# Side-chain swaps in a minibinder against an RNA polymerase sigma factor

The target was an RNA polymerase sigma factor, or possibly one domain of it: MKKGISKEFEILYRQHYQKVLRLCLGYVSGDKDLAQDLLQESFLKVWEHWDSFRGTSNRSTWLYRITVNTCLQELRMHKKYKKAPEETLKNYEAREETSVKKEKQFSQLYACMSKLNKENQTILLLELEQIPQEEIAQIIGIKHNALRTRLNRIKSTLTKCVNNENI

The starting design was a minibinder of 64 residues: SEEEEIKKQLVKLLVRALFRKVKKDGNISGEEMKIIEIKLVIVKILVKSGDYKKASEILFSLLN

Co-folded model of the target and the binder:
């Protein structure tokens, strides 16, 4: 009864796995285990509600909305996930060594991103994944022109934050 | 590899989906549950041998 759905789901899963994982990583400051759990929950919700999708947007926009909502719900339930990005980065680096300067830049980026309000953080994360701005506007529920203005401000704020912490 | 990790994670996701379906469905007979358990043993063997594609195919058939 759902043979076609299984193939469509698997295609969606394979096509979007990496973007969903990176979105989740952005919310949890690089915690790979937690990001993987959020990815699993997001795709599980897509599978379980496959027939509920009704709208003018495509399924990928719907997937990203579910992912965003899943991540934000997790953050509300576990406020401790706002821990210092430096501490989180150390846990991951115990498995894979990178240059000290590269590690410091990633930690500073995540710290600066965590200072953004939730909506601006979502907008930035979706932009970094090269999701079309029209889709970002649909996910957030604002006009495309407002999104462009908002994005310019977010990028400026982030650049200032990262540069100040490099000093 | 990255492709193999994506396939492995799909198997894990489908196992979670199956457990949620079984937990939600009050009409599964003891015989049906034994079949599911046997197929999950087969899935575990396939995962250990690296055959994630066949593992996911079995899981999709149980979910459909």

The site lay on the target's helices. Along the binder's first helix, Ile6, Gln9, Leu10 and Leu13 covered a patch that included target Phe9, Tyr13, Tyr17, Gln40 and Phe43. At one end, binder Glu2 and Glu3 met target Gln18 and Arg14; at the other, binder Arg16 and Arg20 faced target Glu41 and Glu48. Phe60 and Leu63, on the binder's third helix, rested against target Trp47.

All structures and outcomes here were computed, and none came from a binding measurement. Each mutant was made from, and compared with, the best design so far, called the working design.

1. Asn64→Asp left computed binding about where it was. The binder's last residue, in a loop, had leaned on target Lys2 and hydrogen-bonded to target Ser6. Aspartate, similar in shape but negatively charged, kept the hydrogen bond and gave up the lysine contact. The swap was not kept.

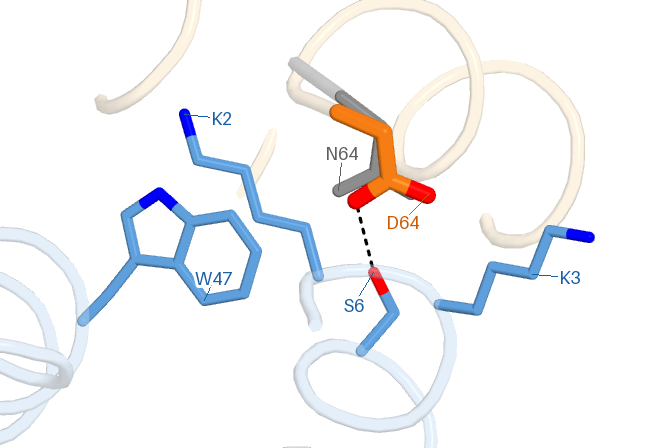
Asn64→Asp, with the old side chain in gray, the new one in orange, and target Lys2, Lys3, Ser6 and Trp47 in blue. The close-ups each come from a single predicted structure, whose polar contacts are dashed; the text counts only contacts that most of the models share.

2. Leu10→Asp made a far poorer predicted binder. On the first helix, leucine had nestled against target Glu10 and Tyr13, with a backbone hydrogen bond to the latter. The mutant could not be placed reliably on the target. Probably a short, charged side chain both removed nonpolar contact and repelled the glutamate.

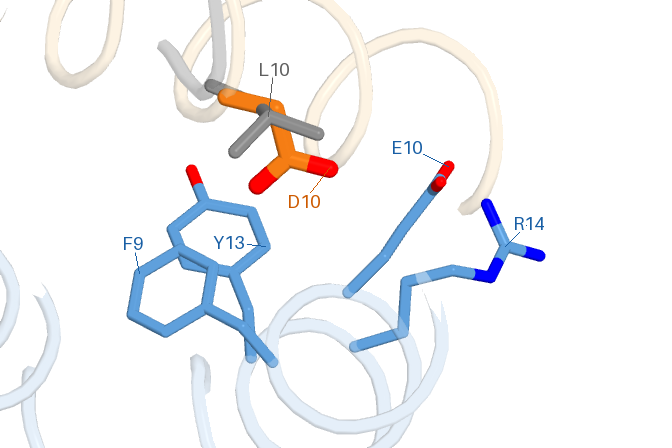
Leu10→Asp laid onto the working design's pose, near target Phe9, Glu10, Tyr13 and Arg14.

3. With Glu2→His + Gln9→Tyr, computed binding fell sharply. Binder Glu2 had hydrogen-bonded to target Gln18, while binder Gln9 had lain against target Tyr17 and Gln36 and hydrogen-bonded to Gln40. No dependable binding geometry emerged. A rigid ring may have fitted badly in the glutamine's place, but either swap could have been responsible.

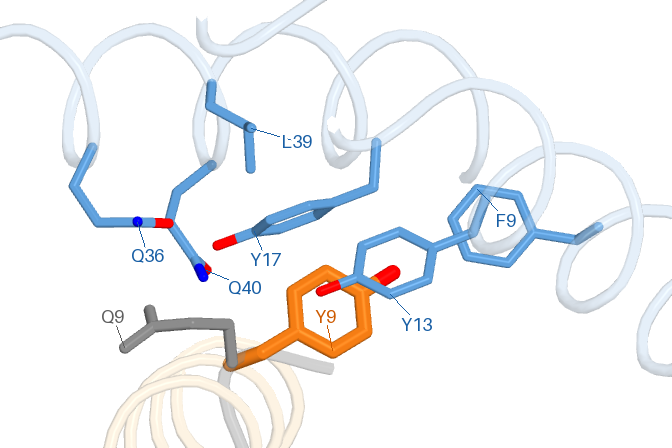
Gln9→Tyr laid onto the working design's pose, near target Tyr13, Tyr17, Gln36 and Gln40.

4. The predicted effect of Arg16→Asn + Asn64→Asp was neutral. Binder Arg16 had formed a salt bridge with target Glu41, whereas the shorter asparagine only grazed target Gln40 and Leu44. This time Asp64 kept its contact with target Lys2 and lost the bond to Ser6, and binder Leu13 no longer pressed against target Gln40. The salt bridge appeared dispensable in this combination, and the working design stood.

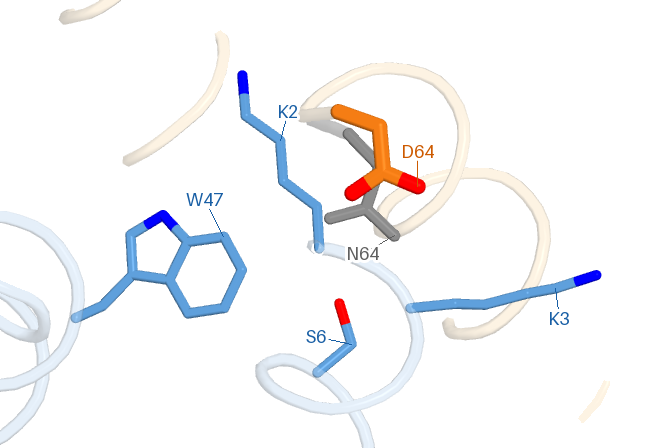
Asn64→Asp beside target Lys2, Lys3, Ser6 and Trp47.

5. Ile6→Asp + Leu10→Met had a strongly negative predicted effect. The original residues, one helical turn apart, had both touched target Tyr13, with the isoleucine also reaching Tyr17. The mutant's position was too uncertain to read new contacts. A charge against aromatic rings seemed the likelier cause, although methionine was never tested alone.

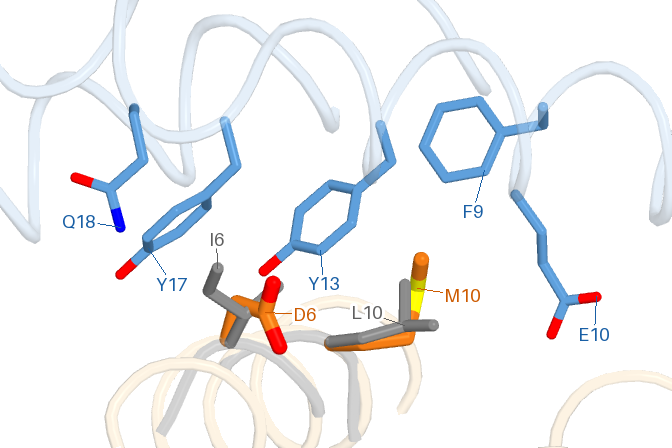
Ile6→Asp + Leu10→Met with target Phe9, Glu10, Tyr13 and Tyr17.

6. Arg16→Met + Phe60→Asn sent computed binding far down, leaving no trustworthy model of the complex. Binder Arg16 had paired with target Glu41, and the Phe60 ring had spanned target Ser6, Phe9, Glu10 and Trp47. Since mutant 4 tolerated losing the arginine, suspicion fell mainly on trading the large ring for a small polar amide.

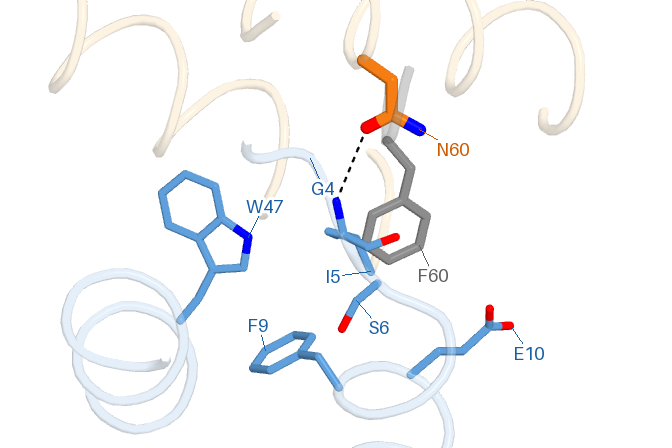
Phe60→Asn among target Ser6, Phe9, Glu10 and Trp47.

7. Gln9→Arg gave a poorer predicted binder. Arginine retained the contact with target Gln36 and the backbone hydrogen bond to Gln40, but lost the other hydrogen bond to Gln40 and the packing against Tyr17. Glutamine's neutral amide can both donate and accept hydrogen bonds, and it apparently suited this spot better than a longer, charged group.

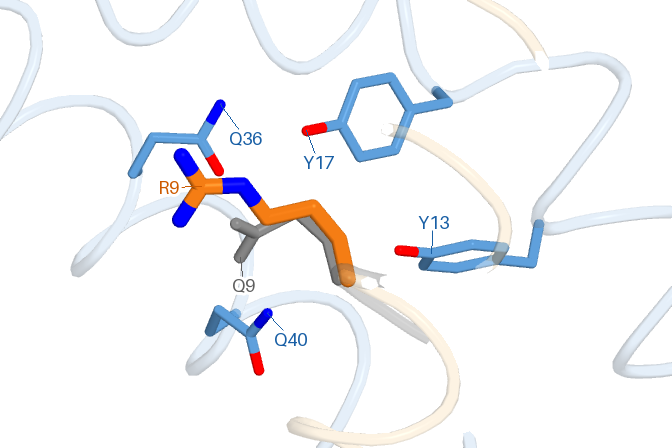
Gln9→Arg with target Tyr13, Tyr17, Gln36 and Gln40.

8. Lys12→Tyr + Leu13→Asn lowered computed binding greatly. Binder Lys12 had only brushed target Gln40, but Leu13 had sat against target Phe9, Gln40 and Phe43. The mutant found no convincing placement. A polar amide facing two phenylalanines was a plausible cause, though the new tyrosine could also have contributed.

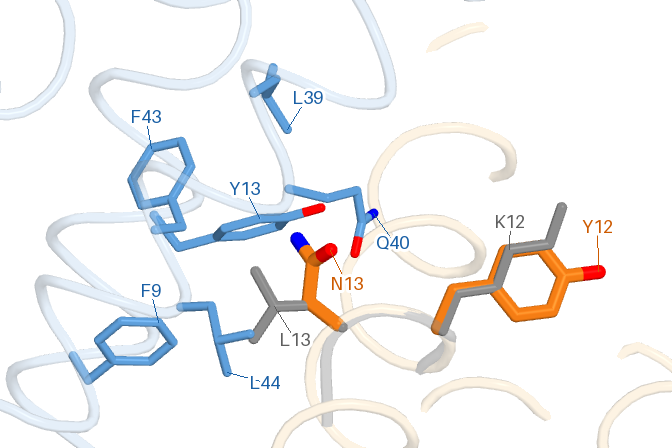
Lys12→Tyr + Leu13→Asn laid onto the working design's pose, near target Phe9, Gln40 and Phe43.

9. Leu10→Phe + Phe60→Val produced a comparable predicted binder. Phe10 kept the leucine's contacts and added target Phe9, while Val60 held only target Ser6 of the ring's former partners. Elsewhere, binder Leu14 gained contact with target Trp47, and binder Asn64 lost target Lys2. New nonpolar contacts may have offset the lost ones. Neither swap was carried forward.

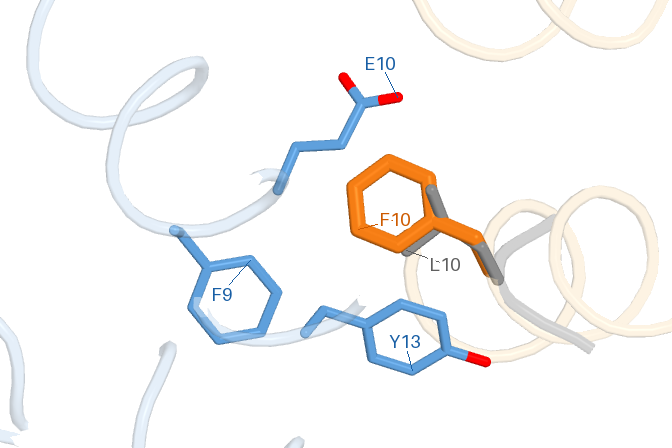
Leu10→Phe beside target Phe9, Glu10 and Tyr13.

10. With Lys7→Ser, computed binding went up. This first-helix lysine had made only glancing contact with target Arg14, whereas serine formed a hydrogen bond to it. The swap probably helped by offering the arginine a hydroxyl acceptor and removing a nearby positive charge. Ser7 became part of the working design.

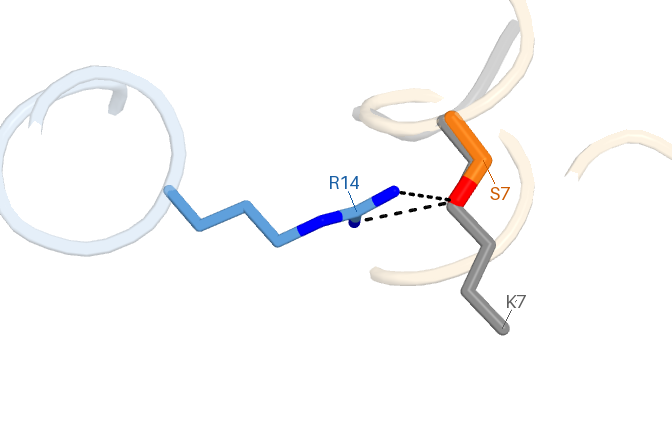
Lys7→Ser next to target Arg14.

11. Asn64→Gln made no appreciable difference to computed binding. The longer amide still hydrogen-bonded to target Ser6 but no longer rested on Lys2, which again suggested that the lysine contact mattered little. The working design kept its asparagine.

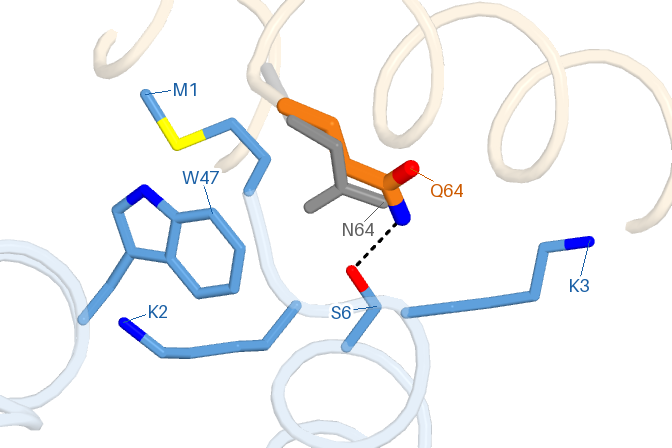
Asn64→Gln near target Lys2, Lys3, Ser6 and Trp47.

12. The predicted effect of Glu3→Val + Leu10→Phe was negative. Binder Glu3, salt-bridged to target Arg14 at the start, touched it only lightly in the working design, and valine made no lasting target contact. Phe10 again added target Phe9, while binder Phe60 lost target Glu10. Removing a negative charge near the arginine might have cost some attraction.

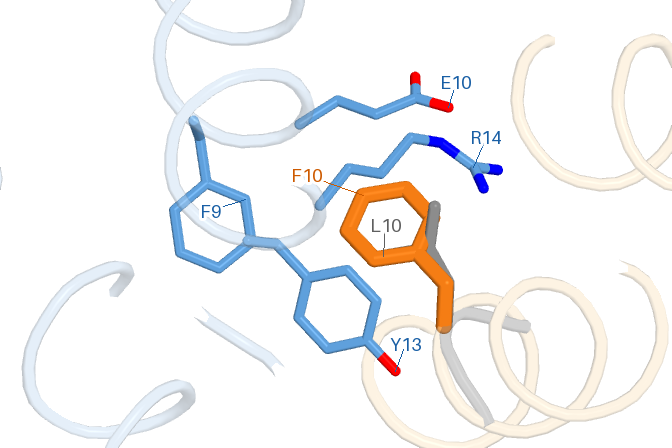
Leu10→Phe with target Phe9, Glu10, Tyr13 and Arg14.

13. Leu10→Phe alone left computed binding essentially level and was not adopted. The ring preserved the leucine's contacts and reached target Phe9, while binder Phe60 again parted from target Glu10, apparently an even trade. This pointed to Glu3→Val as the liability in mutant 12, at least alongside Phe10, although the glutamate's faint contact did not fully explain that loss.

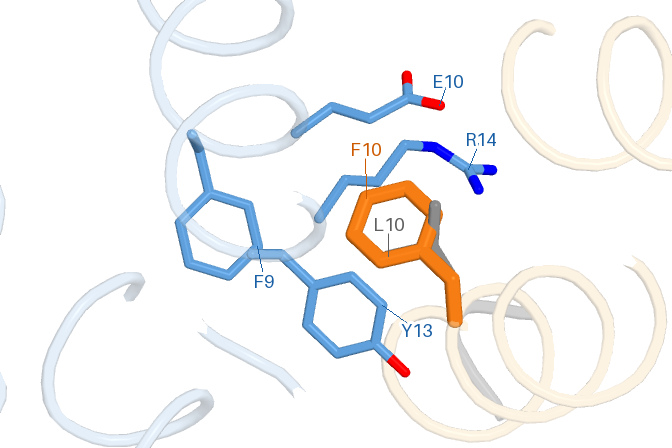
Leu10→Phe on its own, facing target Phe9, Glu10, Tyr13 and Arg14.

14. Phe60→Tyr + Asn64→Glu was neither a better nor a poorer predicted binder. Tyrosine stayed against target Ser6, Glu10 and Trp47, lost Phe9, and added a hydrogen bond to Glu10. Binder Glu64 lost the bond to target Ser6 and merely skimmed Lys2 and Lys3. The gains and losses may have cancelled, and both swaps were set aside.

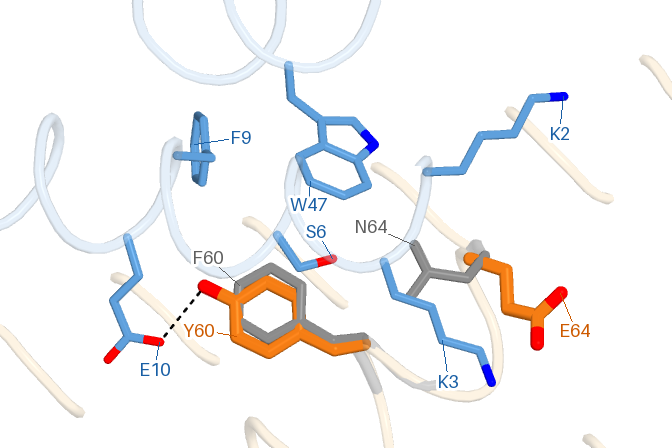
Phe60→Tyr + Asn64→Glu with target Lys2, Ser6, Phe9, Glu10 and Trp47.

15. After Glu2→Gln + Leu10→Glu, computed binding dropped steeply. The original residues had supplied a hydrogen bond to target Gln18 and packing against target Glu10 and Tyr13; the mutant had no well-defined bound arrangement. As in mutant 2, an acid at binder position 10 probably sat badly beside the target's glutamate, though the other swap's share remained unknown.

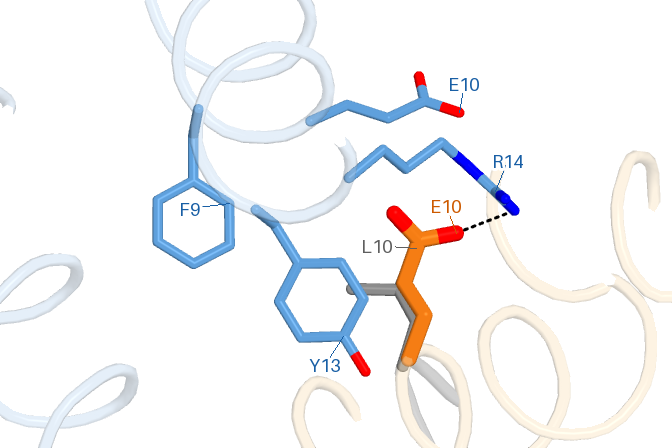
Leu10→Glu near target Phe9, Glu10, Tyr13 and Arg14.

16. Ala17→Met had little predicted effect. On the first helix, alanine had scarcely reached target Leu44 and Trp47, while methionine settled against both and against Phe9. Binder Phe60, however, lost its own contact with Trp47. The larger side chain seemed partly to take over a neighbour's surface, and it was not retained.

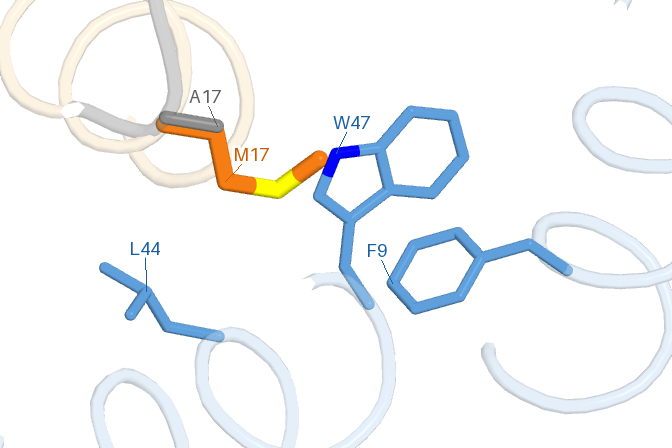
Ala17→Met facing target Phe9, Leu44 and Trp47.

17. With Asn27→Gly, computed binding held steady. Neither residue at this binder loop position made persistent contact with the target, and any flexibility added by glycine brought no evident benefit. The working design was unchanged.

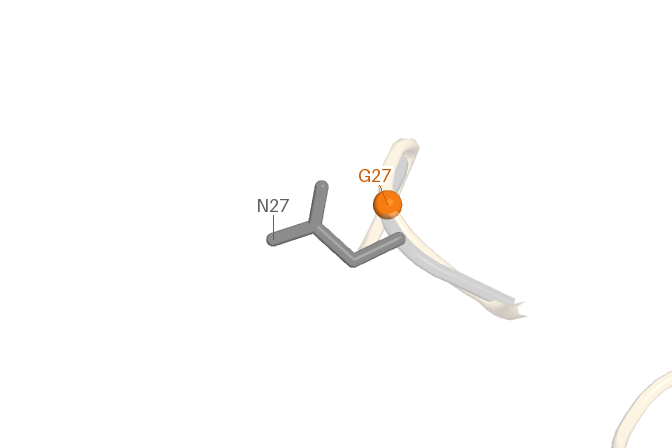
Asn27→Gly, with no target residue close enough to be drawn.

18. Ile6→Leu yielded a poorer predicted binder. Leucine kept the backbone hydrogen bond to target Tyr13 and the contact with Tyr17, but stopped packing against Tyr13. The two side chains have the same size and differ in where they branch, so shape appeared to matter here as well as nonpolar character.

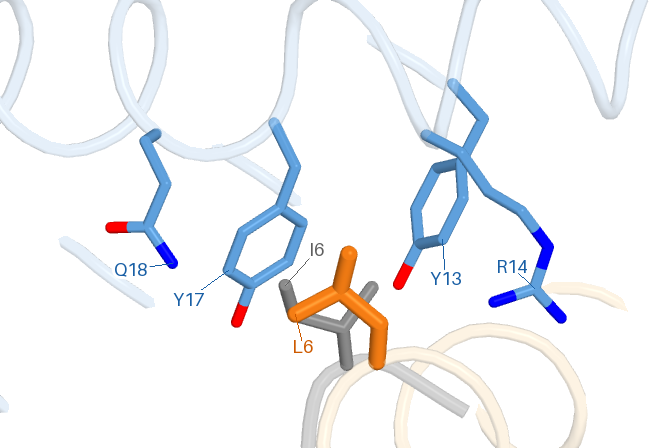
Ile6→Leu beside target Tyr13, Arg14, Tyr17 and Gln18.

19. Lys24→Arg + Val41→Pro had a positive predicted effect. Lys24, late in the binder's first helix, had lacked a stable target partner, whereas arginine formed a salt bridge with target Glu48. Position 41, in the binder's second helix, made no sustained target contact before or after. The salt bridge was the more visible explanation, but neither swap was tested alone, and proline, which tends to disrupt helices, might have altered the binder's shape. Both swaps entered the working design.

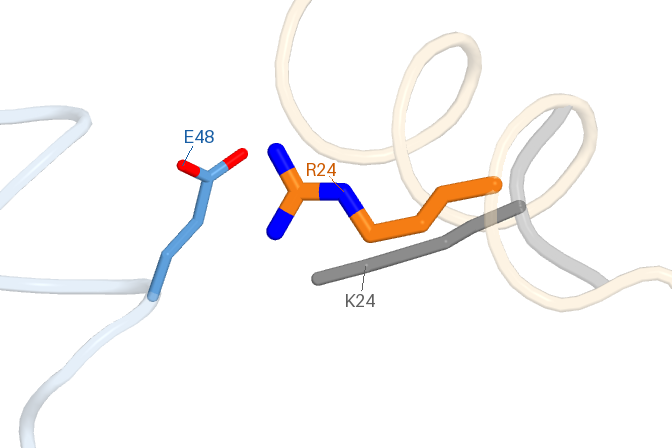
Lys24→Arg next to target Glu48.

The best design overall was mutant 19, which carried Lys7→Ser + Lys24→Arg + Val41→Pro. It was a far better predicted binder than the starting design, and its interface was modelled with confidence.

Its sequence was: SEEEEISKQLVKLLVRALFRKVKRDGNISGEEMKIIEIKLPIVKILVKSGDYKKASEILFSLLN

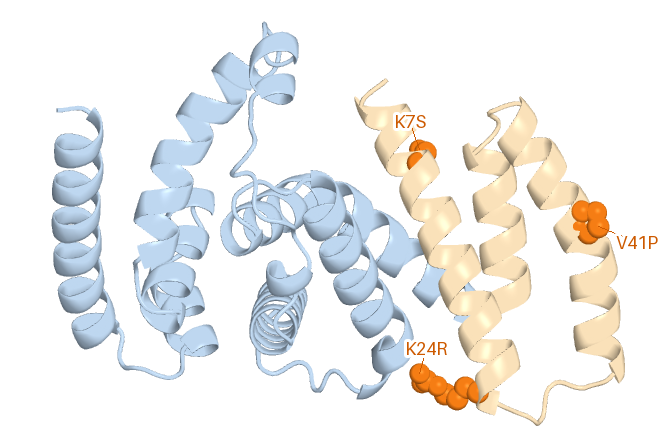
The whole final complex, with the target in pale blue, the binder in pale orange, and the side chains changed from the start as orange spheres.

For this target, the predictions favored a helix presenting nonpolar side chains to the aromatic patch: isoleucine at binder position 6 against target Tyr13 and Tyr17, leucine or phenylalanine at 10 against Tyr13, and leucine at 13 against Phe9 and Phe43. Among these, binder Gln9 supplied a neutral amide that hydrogen-bonded to target Gln36 and Gln40 in the final model. Binder Phe60 and Leu63 covered target Trp47. Tyrosine or valine at 60 was tolerated, though each was seen only with a second swap.

Around that core, the predictions favored polar partners for the target's charges: serine at binder position 7, and probably glutamate at 3, near target Arg14, and arginines facing target Glu41 and Glu48. Of those arginines, the one at 16 appeared replaceable, the one at 20 was never varied, and the one at 24 arrived together with Pro41. The swaps tried at binder positions 17, 27 and 64 made little predicted difference.

The predictions argued against aspartate at binder position 10, arginine at 9 and even leucine at 6. On the less direct evidence of paired swaps, they also disfavored valine at 3, aspartate at 6, tyrosine at 9, glutamate at 10, and asparagine at 13 or 60.